The starting design is an antibody Fv modelled against the Rcs stress response system protein RcsF from Motilimonas.

Target: MRKTTLLSTCILVSFVSGCSNYRFHSNVDKENFEQYFKPSQVKVYEKAELAELNYIPLTTVEGSVCKQLEHEAKPTFADARTQARLAAADAGANGIIFSSCIETQDEVCIEATLCYGQAIKVAQ

Starting design: VH: EVKLVESGGGLVKPGGSLKLSCAASGFTISKYAMSWIRQTPEKRLEWVATINLPIDVIYYPDSVKGRFTISKDNARNTLYLQMSSLRSGDTALYYCTRSLTLMGFFLVWGQGTTVTVSS VL: DVLMTQTPLSLPVSLGDQASISCRSSQSLLYSNGNTNFEWYLQKPGQSPKLLIYKVSNRLSGVPDRFSGSGSGTDFTLKISRVEAEDLGVYYCFQYLNNQFTFGSGTKLEIK

Backbone model:
């Protein structure tokens, strides 16, 4: 039995201790886990919106979600976009322009979604 | 049945050029990230180039930037590495690899093709 | 650039021993999404490298449970609880951070 996705998330939030018994409730939602709030700090832009704004392109980012076992939830593009917004925040961005999403698979991920975007920094 | 086969390695003089090929079978390269990773005579593994084919974005380390070019031919399901201005430090066994994402997870490797740069 | 320092470079063992291999990165590998893009590979003699463990501690399907990965931030460890002959070869750690891939220098696991 594989619980890699949940275990990986739980490992990184293990400052609360006891990561082996993963719990995704109030403590994970709050103060010690910046990742919970970072996607909301990255605004999704359309190219037309940017014609009137000063911005700097930073880097291309990728968000991905992997389903490894049949009983796990199906990956969605929305989840992959949330991961891409987190990656954009890590790159110092306050904005992202999405370009494409795909469904794919490999020998480990029986289903996966990937979304790509351009991380940008829009002048205030 | 998923397989990568490299070819095109050989002996070349410093300053020379060589083009490597990586033929893929059992999957379509256009949905994946494809990379070249080399192993030196000292057994160090060094990343050389990556192309993320879904969006055609290419990455190189500084050590090869400007000298090596990764490319693909989707119709032939083949990845290439054009190498120029070769140096003795480029002597290595060159592997082709496939991953789902840009972030590692190299599940498929070929057997490699040897490049020797020597006077 | 992220440097990956592996110790020891050579690790002689008897079959059935526990083995421990360390890898240290020059920068924290922790991402905001809670992931750490850190992997262990094994290259057996005459073969290509093969992925064993991804995201620090997750074994690929088919990798025996005597292999375990651990660590965080900059310090990572691979343990083999009972070394078998099929475990011999060179072990590499690997990281991805900021569009750069780096492998450790390798640890050769060999019989005394």
């Amino acid at each position: 039995m594989r619980k890699t996705t949940l275990l990986s998330t739980c490992i990184l939030v293990s400052f609360v201790s006891g990561c082996s018994n993963y719990r995704f409730h109030s403590n994970v939602d709050k103060e010690n886990f910046e990742q919970y709030f970072k996607p909301s700090q990255v605004k999704v832009y359309e190219k037309a919106e940017l014609a009137e704004l000063n911005y700097i392109p930073l880097t291309t980012v990728e968000g991905s979600v992997c389903k490894q076992l049949e009983h796990e939830a199906k990956p969605t593009f929305a989840d992959a976009r949330t991961q891409a917004r987190l990656a954009a925040a890590d790159a110092g961005a306050n904005g992202i322009i999405f370009s494409s999403c795909i469904e794919t698979q490999d020998e480990v991920c029986i289903e996966a979604t990937l979304c790509y975007g351009q991380a940008i920094k829009v002048a205030q | 049945e998923v397989k990568l086969v490299e070819s095109g390695g050989g002996l070349v003089k410093p300053g020379g050029s060589l083009k490597l090929s990586c033929a893929a079978s059992g999957f379509t390269i256009s949905k994946y990230a494809m990379s070249w990773i080399r192993q030196t005579p000292e057994k160090r593994l060094e990343w050389v180039a990556t192309i993320n084919l879904p969006i055609d974005v290419i990455y190189y380390p500084d050590s090869v930037k400007g000298r090596f070019t990764i490319s693909k031919d989707n119709a032939r399901n083949t990845l290439y590495l054009q190498m120029s201005s070769l140096r003795s430090g480029d002597t290595a066994l060159y592997y082709c690899t496939r991953s789902l994402t840009l972030m590692g997870f190299f599940l498929v490797w070929g057997q490699g093709t040897t490049v020797t740069v020597s006077s | 650039d992220v440097l990956m320092t592996q110790t020891p470079l050579s690790l002689p063992v008897s079959l059935g021993d526990q083995a421990s291999i360390s890898c240290r990165s020059s920068q924290s590998l922790l991402y905001s999404n809670g992931n750490t893009n850190f992997e262990w590979y094994l290259q057996k003699p005459g073969q290509s490298p093969k992925l064993l463990i991804y995201k620090v501690s997750n074994r690929l399907s088919g990798v025996p449970d005597r292999f375990s990965g651990s660590g965080s931030g900059t310090d990572f460890t691979l343990k083999i609880s009972r070394v078998e002959a099929e475990d011999l070869g060179v072990y590499y750690c690997f990281q991805y951070l900021n569009n750069q891939f780096t492998f450790g220098s390798g640890t050769k696991l060999e019989i005394k």

Numbering is sequential along each chain, not by an antibody scheme. All structures and outcomes are model predictions, and experiments could show otherwise.

In CDR-H3, heavy L100 lies against target T104, Q105, D106, C109 and L114, and heavy R98 forms a salt bridge with target E107. Heavy Y32 hydrogen-bonds to the target Q105 backbone, while heavy P54 and I55 cover target Y116. Light S32 hydrogen-bonds to target K38 and D90, both helical residues. This design is the first lead.

Problem. What does light L30→M/Y54→R do?

Solution. Predicted binding is essentially unchanged. Position 30 makes no lasting contact either way. At framework position 54, arginine gives up the hydrogen bond to target Q68, which seems dispensable here. The lead stays.

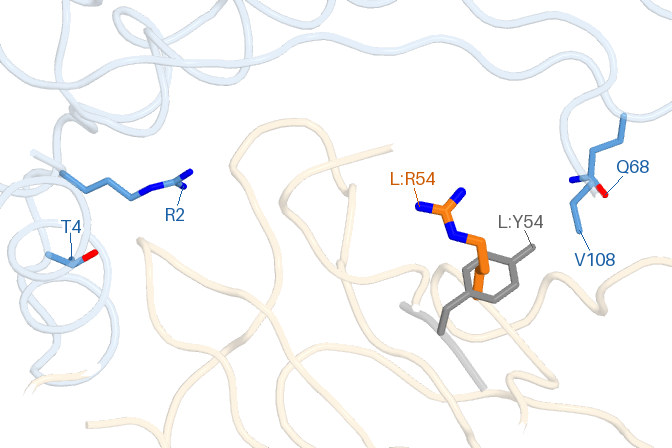
Light Y54→R near target Q68 and V108, with the old side chain gray, the new one orange and target residues blue. Dashes in these pictures mark polar contacts in a single prediction; the text follows the consensus of the predictions, so the two can differ.

Problem. How does heavy Y32→V/Y59→E fare?

Solution. It is predicted to bind much worse and is dropped. Valine in CDR-H1 cannot hydrogen-bond to the target Q105 backbone, and glutamate in CDR-H2 loses a faint contact with target T60. The pose shifts, suggesting that at least one tyrosine helps position the antibody.

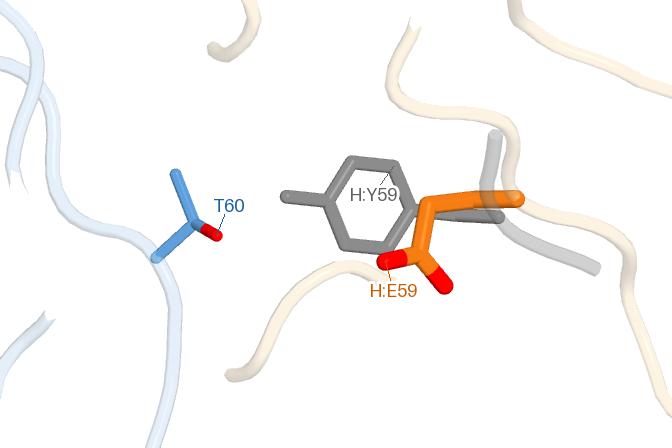
Heavy Y59→E beside target T60.

Problem. What follows from heavy Y32→L/L100→F with light Y54→D?

Solution. The mutant is far inferior by the score and is discarded. All three original residues contact the target, at Q105, the T104 region and Q68 respectively. The mutant cannot be placed reliably, so its contacts offer no explanation.

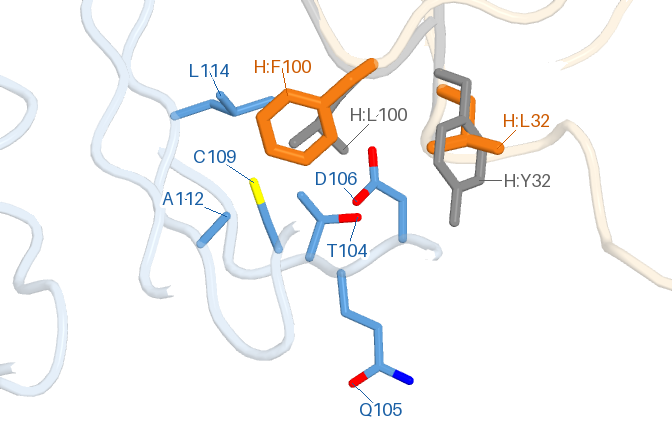
Heavy L100→F/Y32→L with target T104, Q105, D106 and L114.

Problem. What is the effect of heavy L102→H with light F101→P?

Solution. It is predicted to strengthen binding and becomes the current lead. Leucine in CDR-H3 only grazes target E62, whereas histidine rests against it and forms a hydrogen bond, as heavy N52 now does too. Polar partners plausibly suit this carboxylate, although the CDR-L3 proline may contribute without touching the target.

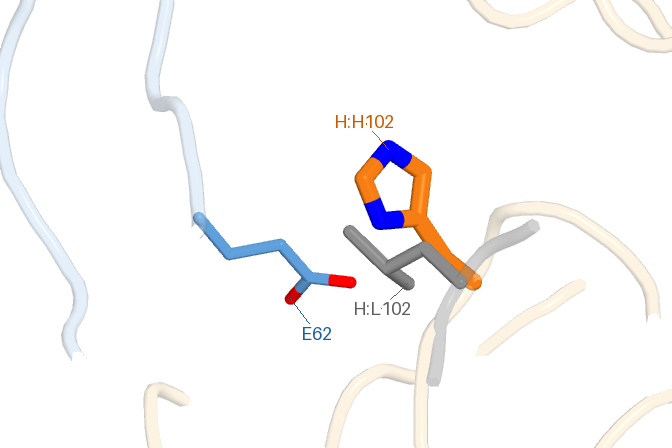
Heavy L102→H beside target E62.

Problem. How does heavy V57→L/L100→I/T101→I compare?

Solution. It is predicted to be severely damaging, and the lead stays. Heavy L57 gains contact with target T60, but heavy I100 loses target Q105 and C109, and heavy I101 loses target L114. Isoleucine branches nearer the backbone than leucine and may fit position 100 poorly.

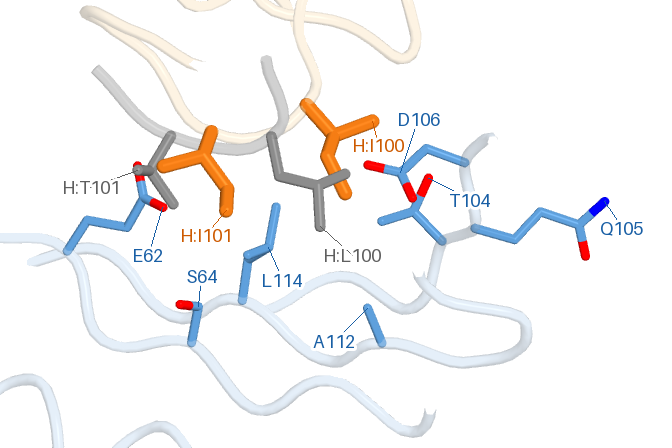
Heavy L100→I/T101→I among target E62, T104, D106 and L114.

Problem. What about heavy H102→M with light Y31→R?

Solution. This mutant is superior by the score and takes the lead. Methionine lies along target V61 and E62, and a backbone hydrogen bond to E62 replaces the histidine's bond, while heavy N52 loses its own. In CDR-L1, arginine adds a salt bridge to target D90, which tyrosine merely touched. Either substitution could drive the gain.

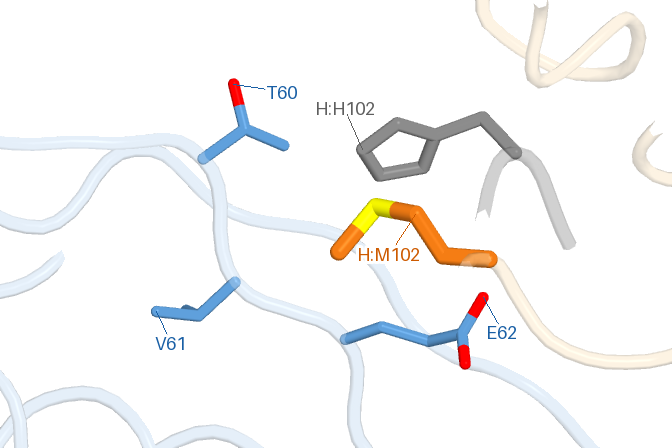
Heavy H102→M beside target T60, V61 and E62.

Problem. Within CDR-H3, what does heavy M102→V/F105→R/L107→I do?

Solution. It is predicted to be advantageous, and all three substitutions carry forward. Arginine retains the phenylalanine's contact with target V108 and adds a salt bridge to D106, plausibly a better match for this acidic loop. Isoleucine trades target D106 and V108 for E107, and valine keeps the backbone bond to target E62. Heavy N52 bonds to E62 again, and heavy L100 reaches target A112.

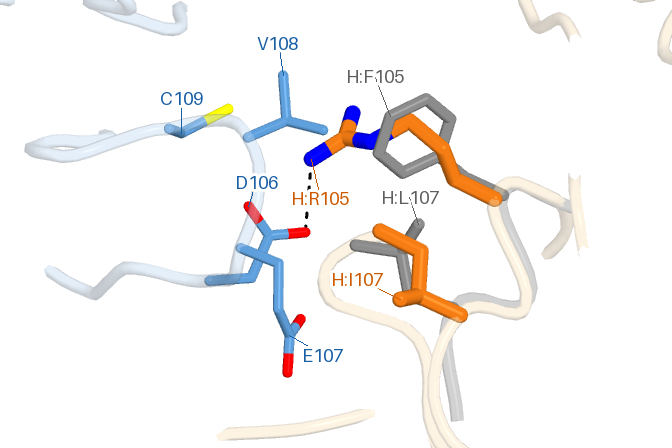
Heavy L107→I/F105→R at target D106, E107 and V108.

Problem. How does heavy R105→L with light S32→D/N99→Y perform?

Solution. It is predicted to weaken binding sharply and is set aside. Leucine loses target D106 and V108, aspartate brings a like charge beside target D90, and the pose shifts. The lost attraction and added repulsion probably outweigh light Y99's new hydrogen bond to the target T60 backbone.

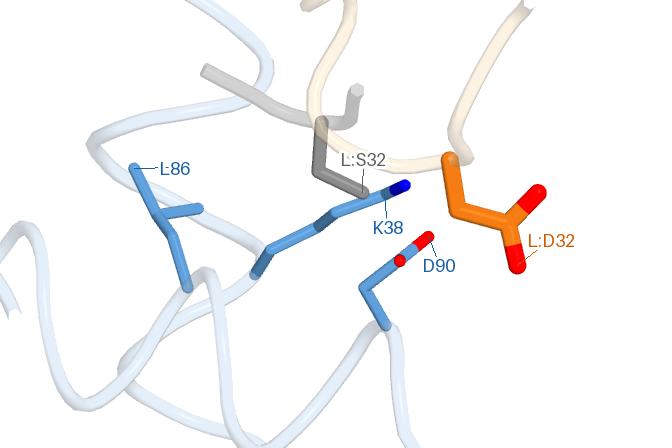
Light S32→D near target K38, L86 and D90.

Problem. What happens with heavy V102→M and light N99→F?

Solution. The mutant is predicted to bind far worse, so the lead stands. Methionine keeps the backbone bond to target E62 and reaches Y116, and phenylalanine in CDR-L3 settles against target T60. However, heavy N52, P54 and L100 lose their links to target E62, Y116 and A112 respectively. Methionine served in an earlier lead, so the phenylalanine or the changed surroundings may be responsible.

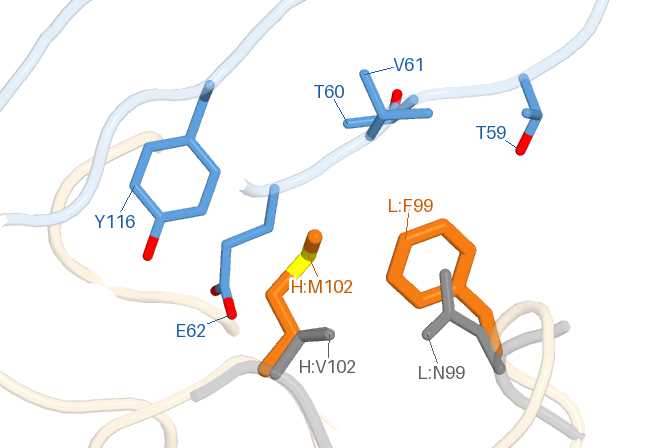
Heavy V102→M and light N99→F near target T60, E62 and Y116.

Problem. What does heavy R105→N with light S32→Y yield?

Solution. It is inferior by the score and is not kept. Asparagine loses the salt bridge to target D106 and the V108 contact. Tyrosine spreads over target Q35, P39, L86, A89 and D90, but retains only the backbone bond to D90. The extra surface apparently does not repay the lost polar interactions.

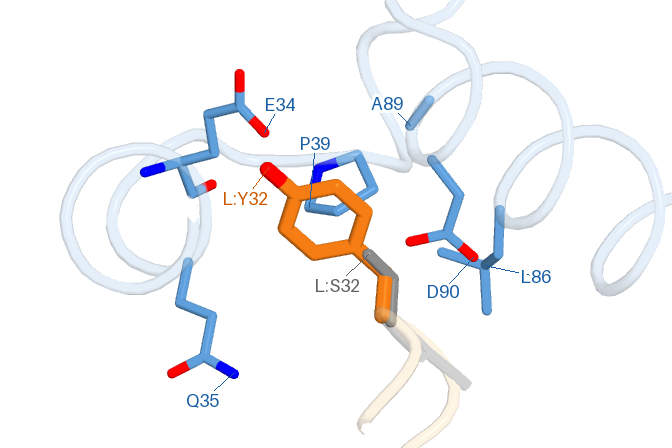
Light S32→Y near target Q35, L86 and D90, with the old binder overlaid on the new pose.

Problem. What comes of heavy I55→N with light G34→A?

Solution. The pair is predicted to be very damaging and is dropped. Asparagine leaves target Y116 and only skims S99, while neighbouring heavy P54 loses target I102. Alanine in CDR-L1 adds just a glancing contact with target E31. The Y116 ring probably favors a nonpolar partner, though the alanine may share the blame.

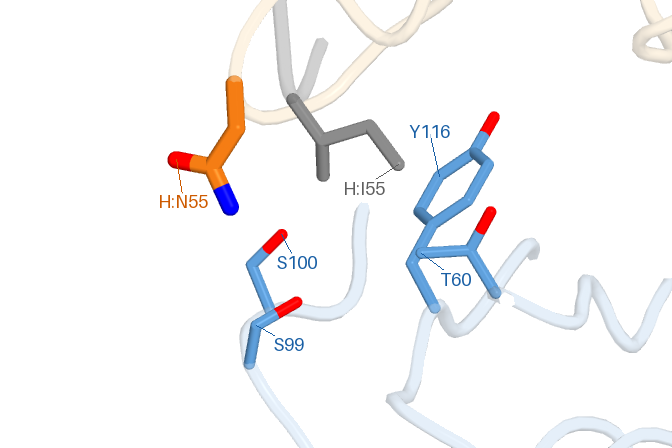
Heavy I55→N near target S99 and Y116.

Problem. How does heavy K31→E/Y59→V turn out?

Solution. It is markedly inferior by the score, and the lead is retained. Lysine in CDR-H1 brushes target I102, E103 and T104, glutamate brushes only T104, and valine loses target T60. Such faint contacts explain little, but a negative charge near target E103 may be unfavorable.

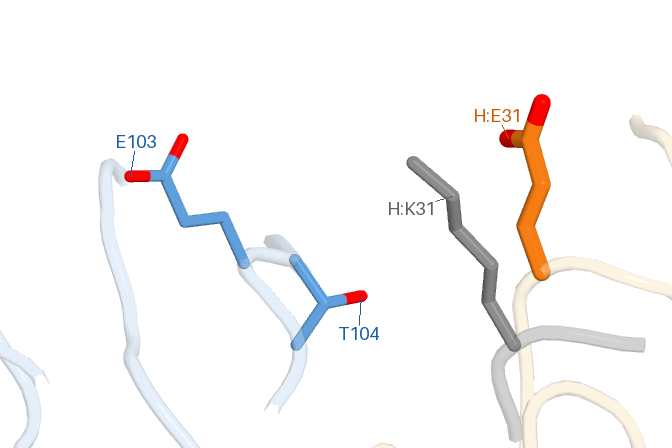
Heavy K31→E beside target E103 and T104.

Problem. What is the result of heavy R105→I with light N33→L?

Solution. It is predicted to weaken binding and goes no further. Isoleucine holds neither target D106 nor V108. In CDR-L1, leucine exchanges asparagine's hydrogen bond to target Q83 for contact with L86. Again the missing salt bridge is a likely cost, though never tested alone.

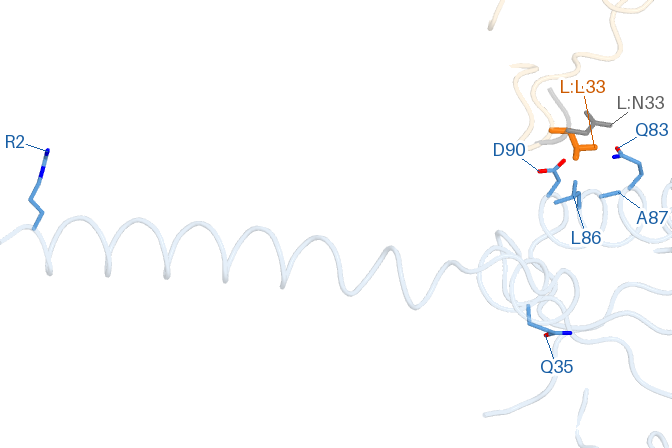
Light N33→L near target Q83, L86 and D90.

Problem. What does heavy Y32→N/P54→K change?

Solution. The mutant is predicted to bind much worse and is discarded. Asparagine is polar but probably too short to reach the target Q105 backbone, and that bond disappears. Lysine keeps target I102 but loses the proline's contact with Y116, and heavy L100 slips off target L114.

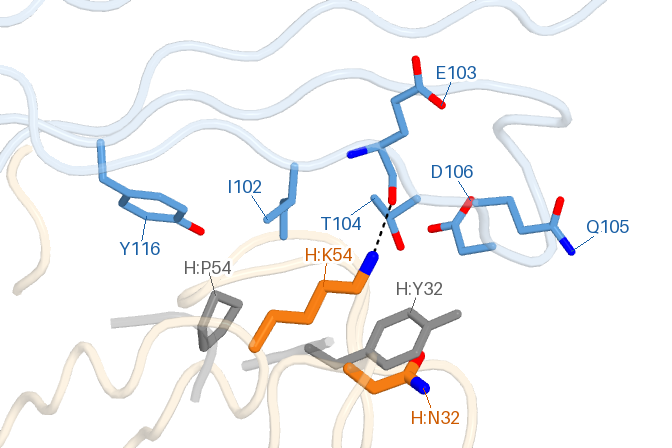
Heavy P54→K/Y32→N near target I102, Q105 and Y116.

Problem. How does heavy Y32→M with light G34→T rank?

Solution. It is far inferior by the score, leaving the lead in place. Methionine merely grazes target Q105, with no hydroxyl to bond to its backbone. Light position 34 has no lasting contact either way, which points toward the lost tyrosine, although replacing glycine could strain CDR-L1.

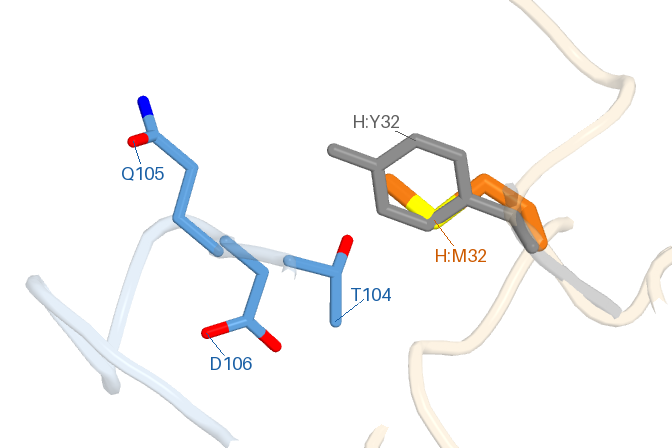
Heavy Y32→M beside target T104, Q105 and D106.

Problem. What does heavy V102→L with light Y54→H produce?

Solution. It is predicted to bind worse and is not adopted. Leucine keeps the backbone bond to target E62 but no longer nestles against it. Histidine loses the bond to target Q68 and most of the V108 contact. Since an earlier mutant tolerates losing the Q68 bond, the poorer packing may matter more.

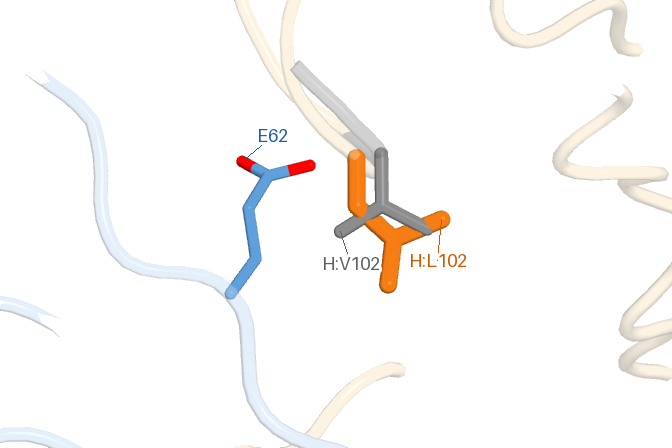
Heavy V102→L beside target E62.

The best design overall is the lead carrying heavy L102→V/F105→R/L107→I and light Y31→R/F101→P. It is predicted to bind far better than the start, with a confidently modelled interface.

Final design: VH: EVKLVESGGGLVKPGGSLKLSCAASGFTISKYAMSWIRQTPEKRLEWVATINLPIDVIYYPDSVKGRFTISKDNARNTLYLQMSSLRSGDTALYYCTRSLTVMGRFIVWGQGTTVTVSS VL: DVLMTQTPLSLPVSLGDQASISCRSSQSLLRSNGNTNFEWYLQKPGQSPKLLIYKVSNRLSGVPDRFSGSGSGTDFTLKISRVEAEDLGVYYCFQYLNNQPTFGSGTKLEIK

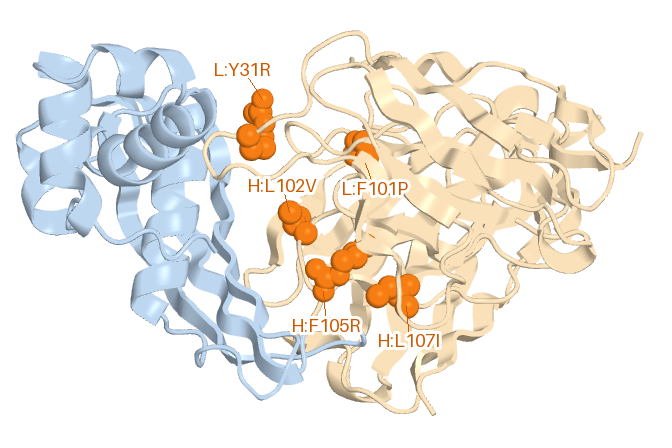
The final complex, with the target pale blue, the binder pale orange and side chains that differ from the start as orange spheres.

Because substitutions always come in groups, the lessons for single positions are inferences. The predictions favor positive charge facing the target's acidic residues: heavy R98 at E107, heavy R105 at D106 and light R31 at D90. They also favor hydrogen bonds from heavy Y32 to the target Q105 backbone and from light S32 and N33 to target D90 and Q83. Target E62 is served by heavy N52 and the backbone of heavy 102, where compact valine fits the best design.

The favored nonpolar contacts are heavy L100 between the target's T104 region and L114, and heavy P54 and I55 over target Y116. Every mutant replacing heavy Y32, L100 or R105 scores worse, as do those with an aromatic residue at light 99 or a substitute for light G34 or heavy Y59. On these predictions, avoid acidic side chains near target D90 or E103, polar replacements over Y116, and bulk added at the cost of a salt bridge or hydrogen bond.